The target is a response regulator from Arenibaculum pallidiluteum.

Target sequence: MRFLVIEDDEAVAELLRQMIEDLEHEVVGTAGTAQEAFHLIETALPDALLVDVDLGRGGSGLDVAVHAYIGHGIRSLFVSGNIDGWLRRGMQSIRPYGFLAKPFPPEELAETVSRLA

Starting binder sequence: SPNLTPKERAVEKQREKARKVIRRVIITLFRLLQKYGDPNDPKEDNKIFDELDALVDAFHAARTVKELKKVQKRLEALEKRIIANFAQ

This is the structural model for those sequences.
């Protein structure tokens, strides 16, 4: 499965890349900002996004996920701090694969990704 | 696209219009939920969520200008309900 990783912290992005690659999936790119992510969605056409909701100065991972789903039908696995129940309910409109609350053990990502394949 | 018939071009033009509206409505809802969401008043939010879920599905399923215009009109009405729900 071909993933695009969207995370503004370069060390965290590299860790997520390694975790996905250790599961024998492909990371087709990483993006630290919403603008980089919009570009890579169009050029790499990933199968799925691994998305941090908060990109700091780089903008919103929610905007990226909305863009990908509404424009391309590409669904997202969210990796973020705590997301309240109302926002999680609203996010169902873009058919997320799931939510991983930071911090999470590597086994939780592995289990979630195995259910996608 | 030069390979589309006039009817197919009209559908794709209408699809792009509806796509812009649906993105705006979803992003508006997410922003308002992030700022004002109240777990103690769930029933109004549930109706909004159910309608949005149905309209996103209808958008992806729509194949004609008529279907896309209907989806867009309902999204515009839903957007007004979303804003009114949080404007109190």
């Amino acid at each position: 499965m071909r993933f695009l990783v969207i995370e503004d912290d370069e060390a965290v992005a590299e860790l997520l890349r390694q975790m996905i690659e250790d599961l024998e999936h492909e990371v087709v790119g990483t993006a630290g900002t919403a603008q980089e992510a919009f570009h890579l969605i169009e050029t790499a056409l990933p199968d799925a996004l691994l998305v941090d909701v908060d990109l700091g100065r780089g903008g919103s991972g929610l905007d990226v996920a909305v863009h990908a789903y509404i424009g391309h039908g590409i669904r997202s696995l969210f990796v973020s701090g705590n997301i309240d129940g109302w926002l999680r309910r609203g996010m169902q409109s873009i058919r997320p694969y799931g939510f991983l609350a930071k911090p999470f053990p590597p086994e939780e990502l592995a289990e979630t990704v195995s259910r996608l394949a | 696209s030069p390979n589309l018939t006039p009817k197919e071009r009209a559908v794709e033009k209408q699809r792009e219009k509806a796509r812009k509206v649906i993105r705006r409505v979803i992003i508006t809802l997410f922003r308002l939920l992030q700022k004002y969401g109240d777990p103690n008043d769930p029933k109004e939010d549930n109706k909004i969520f159910d309608e949005l879920d149905a309209l996103v599905d209808a958008f992806h399923a729509a194949r004609t200008v008529k279907e896309l215009k209907k989806v867009q009109k309902r999204l515009e009405a839903l957007e007004k309900r979303i804003i009114a729900n949080f404007a109190q």

All structures and binding outcomes here are computed predictions, not measurements.

The first mutant is F30L+D38K. Binder F30, in helix 1, lies against target L62, V66, L87, G90, M91 and I94, and binder D38, in the following loop, makes a backbone hydrogen bond to target W86. The pair is predicted to be beneficial and becomes the baseline. The smaller L30 lets go of target V66 and I94, while K38 rests against W86. Lysine's long aliphatic stem may suit the indole ring, but neither change can be credited alone.

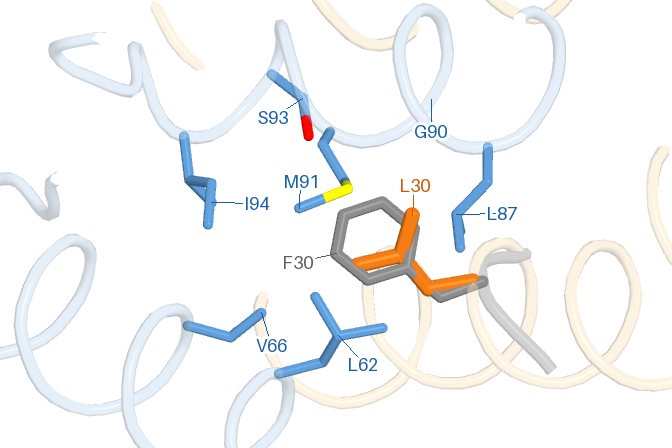
F30L beside target L62, V66, L87, M91 and I94, with the old side chain gray, the new one orange and target residues blue. Dashes in these pictures mark polar contacts in a single prediction; the description keeps to bonds found in a majority of the models.

In I26K+P42A, binder I26 (helix 1) starts out against target V66, I70 and I94, and P42 (helix 2) only grazes target W86. This mutant is predicted to be strongly deleterious and is dropped. Its placement on the target is too uncertain to read contacts from. A charge forced into a hydrophobic patch at position 26 is the likeliest cause, though losing the proline may contribute.

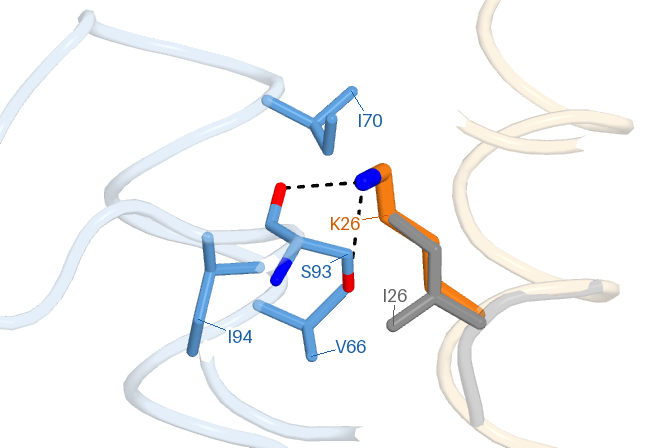
I26K with target V66, I70, S93 and I94.

L30E+G37I replaces binder L30, which contacts target L62, L87, G90 and M91, and loop residue G37, which brushes target D84 and W86. The prediction is neutral, so the baseline stands. E30 retains target L62, L87 and M91 but approaches the like charge of D63, and I37 finds no lasting partner. Binder L29 and Y36 gain packing as I27 and Q34 lose some, a shift that may help accommodate the acid.

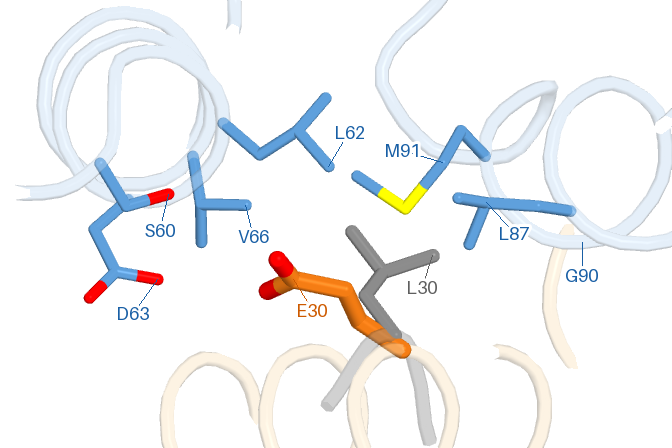
L30E among target L62, D63, L87 and M91.

R19F alters a helix 1 arginine that leans on target I70. It is predicted to be neutral and is not kept. The ring reaches target I70 and G71, while binder R23 trades its I70 contact for a hydrogen bond to target H67. Binder I27 and V56 also gain packing, but the added contacts apparently count for little.

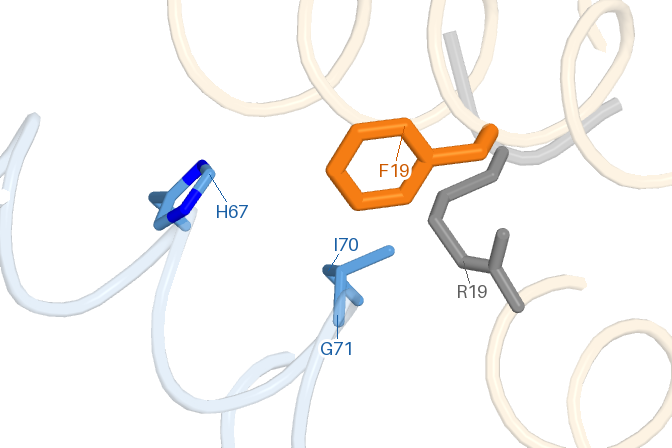
R19F near target H67, I70 and G71.

A18V+I48V changes one residue in each binder helix, neither in steady contact with the target. The predicted effect is neutral, leaving the baseline as it is. Both valines also stay clear of the target, as expected for conservative swaps outside the interface.

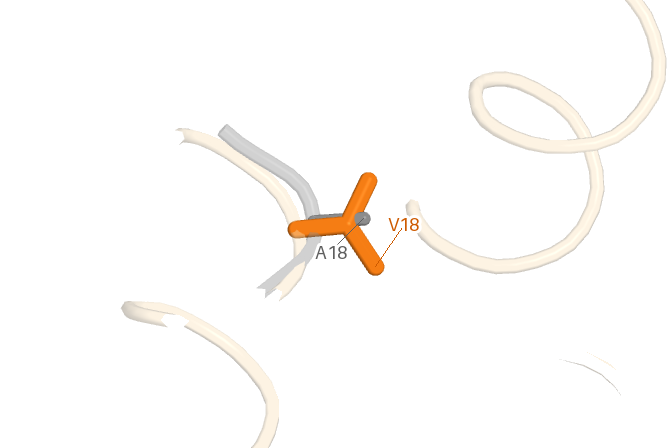
A18V, with no target residue close enough to draw.

In D53T, the original helix 2 aspartate forms a salt bridge with target R89 and a hydrogen bond to the backbone of target S93. The change is predicted to be neutral and is set aside. Threonine only skims target Q92 and S93, but binder N46 picks up a hydrogen bond to R89, which may compensate.

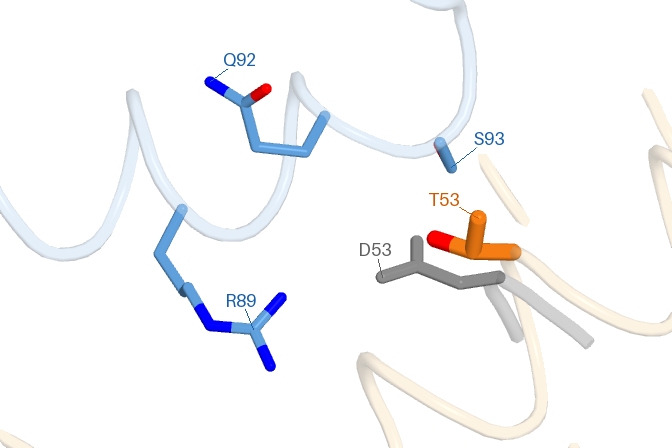
D53T facing target R89, Q92 and S93.

R31N+D50E involves the salt bridges from binder R31 (helix 1) to target D63 and from binder D50 (helix 2) to target R89. Predicted binding is essentially unchanged, and the baseline stays. N31 has no steady partner and E50 hardly reaches R89. These bridges seem dispensable, perhaps because water solvates the separated charges nearly as well.

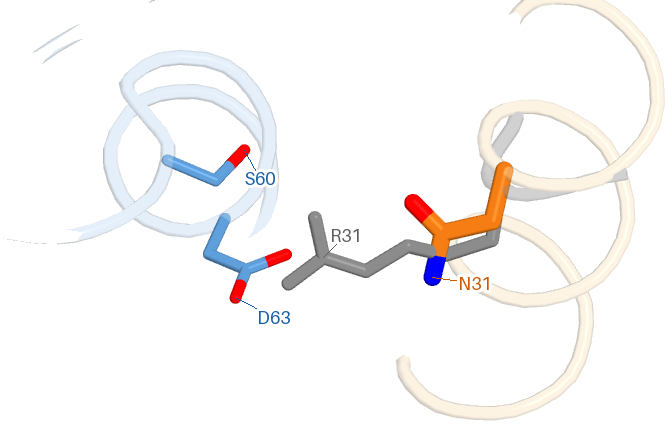
R31N with target S60 and D63.

D50P puts proline in place of that same helix 2 aspartate, paired with target R89. This too is predicted to be neutral and is not carried forward. The bridge gives way to a glancing contact, and binder F59 now meets target I70. Proline usually strains a helix, and the contacts do not clearly explain why it is tolerated.

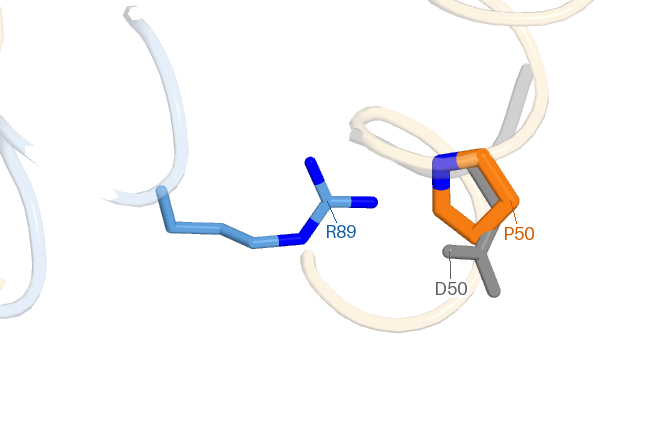
D50P next to target R89.

Next is I27K+F49I. Binder I27, in helix 1, touches target V66, and F49, in helix 2, covers target W86, R89 and G90. The pair comes out neutral in the prediction, and neither change is retained. K27 contacts target D63 and V66, and I49 keeps the ring's partners. Binder N46 engages W86 and R89 as binder D53 loses its salt bridge. Lysine may fit at position 27 because its stem can lie on V66 with its charge near an acid.

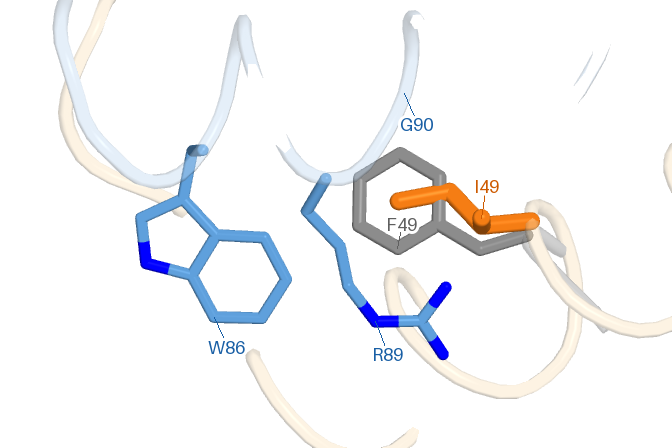
F49I against target W86, R89 and G90.

R23I swaps a helix 1 arginine that lies across target V66 and I70. It is predicted to be beneficial, and the baseline becomes R23I+F30L+D38K. Isoleucine keeps those contacts and adds target H67, while binder I27 gains target D63 and binder Q34 loses target L62. A compact, branched hydrocarbon probably matches this largely nonpolar stretch of target helix better than a flexible, charged side chain.

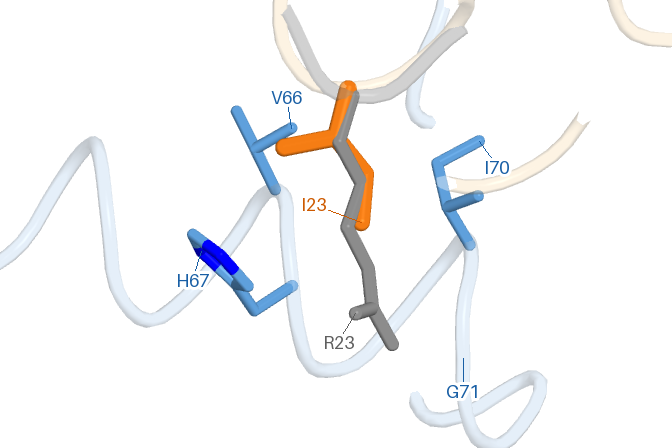
R23I alongside target V66, H67, I70 and G71.

Q34M changes a helix 1 glutamine resting on target L87. With a neutral predicted effect, it is left out. Methionine touches the same leucine and nothing new, so its greater hydrophobicity seems to go unused.

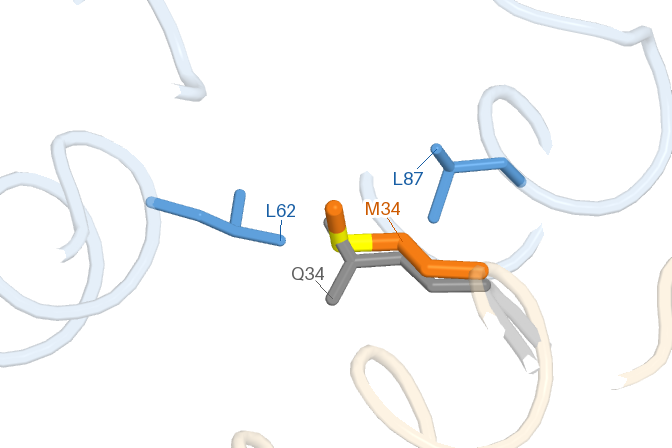
Q34M near target L62 and L87.

R19I returns to the binder arginine beside target I70. The mutant is predicted to be neutral, and R19 stays. Isoleucine simply preserves the I70 contact. Since arginine, phenylalanine and isoleucine fare alike, position 19 probably sits at the rim, where side chain identity matters little.

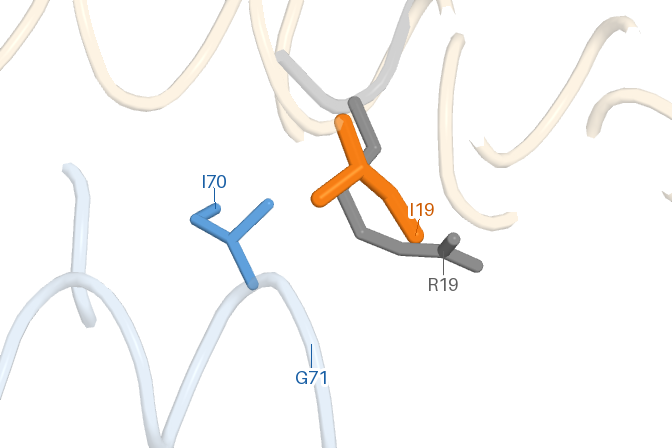
R19I with target I70 and G71.

L30F+D45M restores the starting residue at binder position 30, where leucine contacts target L62, L87, G90 and M91, and replaces a helix 2 aspartate that just grazes target W86. The combination is predicted to be beneficial, and both changes enter the baseline. F30 regains target V66, M45 settles against W86, and binder V56 meets target I70. Fuller hydrophobic coverage is a plausible reason, but the changes are not separated. Both directions of the phenylalanine and leucine swap appear in favorable pairs, which hints, without proving, that the accompanying changes near W86 matter more.

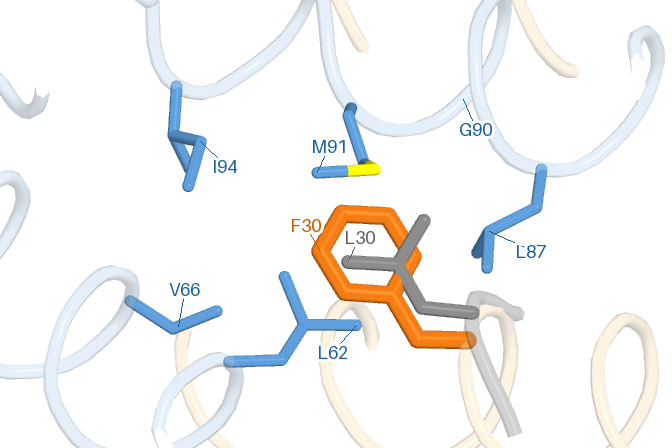
L30F among target L62, V66, L87, G90, M91 and I94.

L33Q+Q34R alters neighbors in helix 1: L33 lies against target W86 and L87, and Q34 against L87. The outcome is predicted to be neutral, and the baseline holds. Q33 hydrogen bonds to the W86 backbone, and both new residues touch L87. The polar bond may offset the leucine's lost packing on the tryptophan.

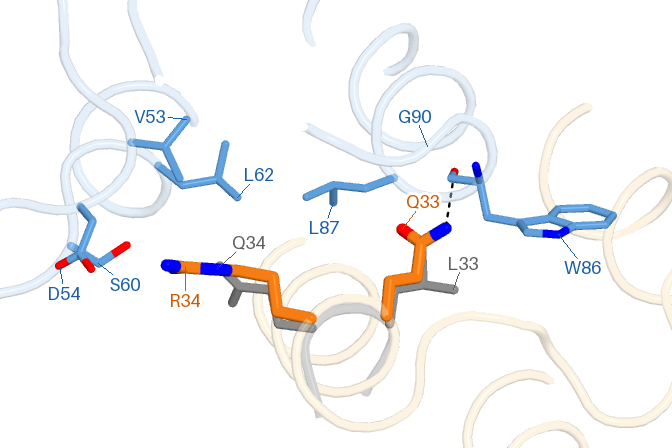
L33Q+Q34R with target L62, W86, L87 and G90.

In I26V+D50G, binder I26 begins in contact with target V66, I70 and I94, and D50 is bridged to target R89. No real shift in binding is predicted, and the pair is not adopted. V26 retains only V66, G50 scarcely meets R89, and binder H60 gains a hydrogen bond to the backbone of target Y69. Set beside the lysine mutant, this suggests that nonpolar character matters more than size at position 26.

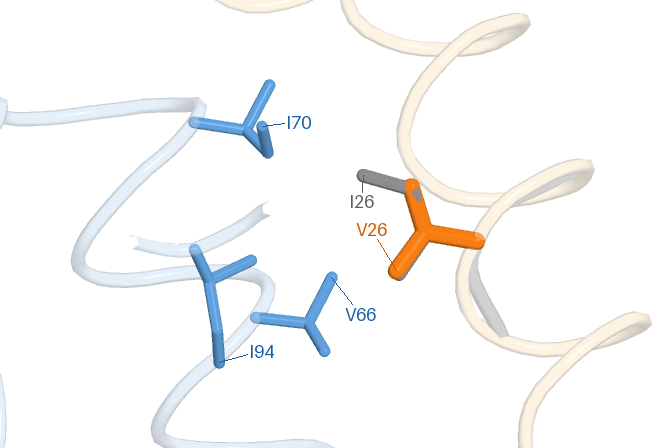
I26V beside target V66, I70 and I94.

R31H+L52T changes the binder arginine bridged to target D63 and a helix 2 leucine lying on target S93. It is predicted to be neutral and does not replace the baseline. H31 hydrogen bonds to D63, T52 only brushes S93, and binder F30 extends to target I94. These small gains and losses may cancel.

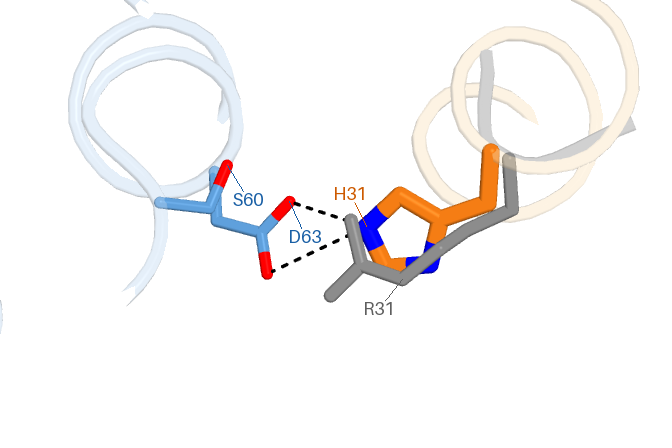
R31H facing target S60 and D63.

The best design overall is R23I+D38K+D45M, with position 30 back to phenylalanine. It is predicted to bind far better than the start, and its interface is modelled with confidence.

Final binder sequence: SPNLTPKERAVEKQREKARKVIIRVIITLFRLLQKYGKPNDPKEMNKIFDELDALVDAFHAARTVKELKKVQKRLEALEKRIIANFAQ

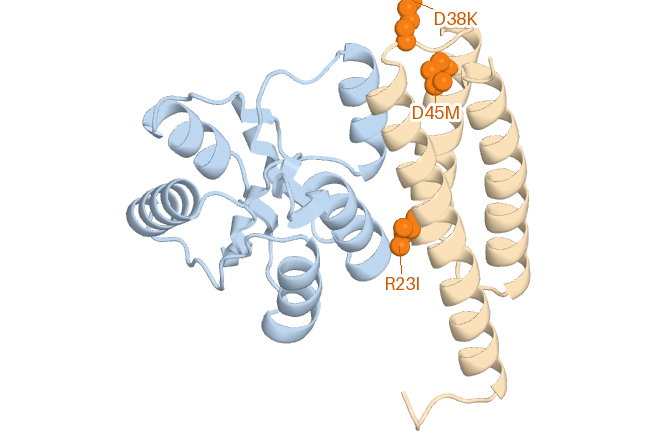
The final complex, with the target pale blue, the binder pale orange and side chains that differ from the start as orange spheres.

The predictions favor a binder that covers two neighboring, mostly nonpolar areas of this target. Along helix 1, binder I22, I23, I26 and I27 spread over the patch around target V66 and I70, and F30 reaches across to target L62, L87 and M91. Isoleucine over arginine at position 23 is the only gain traced to a single change. Position 26 appears to need an aliphatic side chain. Position 30 suits phenylalanine or leucine, although even glutamate is tolerated in one pairing.

The other area centers on target W86, surrounded by binder L33, K38, P39, P42, M45 and F49. Here the predictions favor long side chains that can lie against the ring at positions 38 and 45 over short aspartates, with the caveat that each arrives alongside another change.

The salt bridges from binder R31, D50 and D53 to target D63 and R89 can each be given up at little predicted cost, and extra hydrophobicity at binder positions 19 and 34 brings no predicted gain. The main thing to avoid is lysine at position 26 together with loss of P42, with the charge against target V66, I70 and I94 the more likely fault.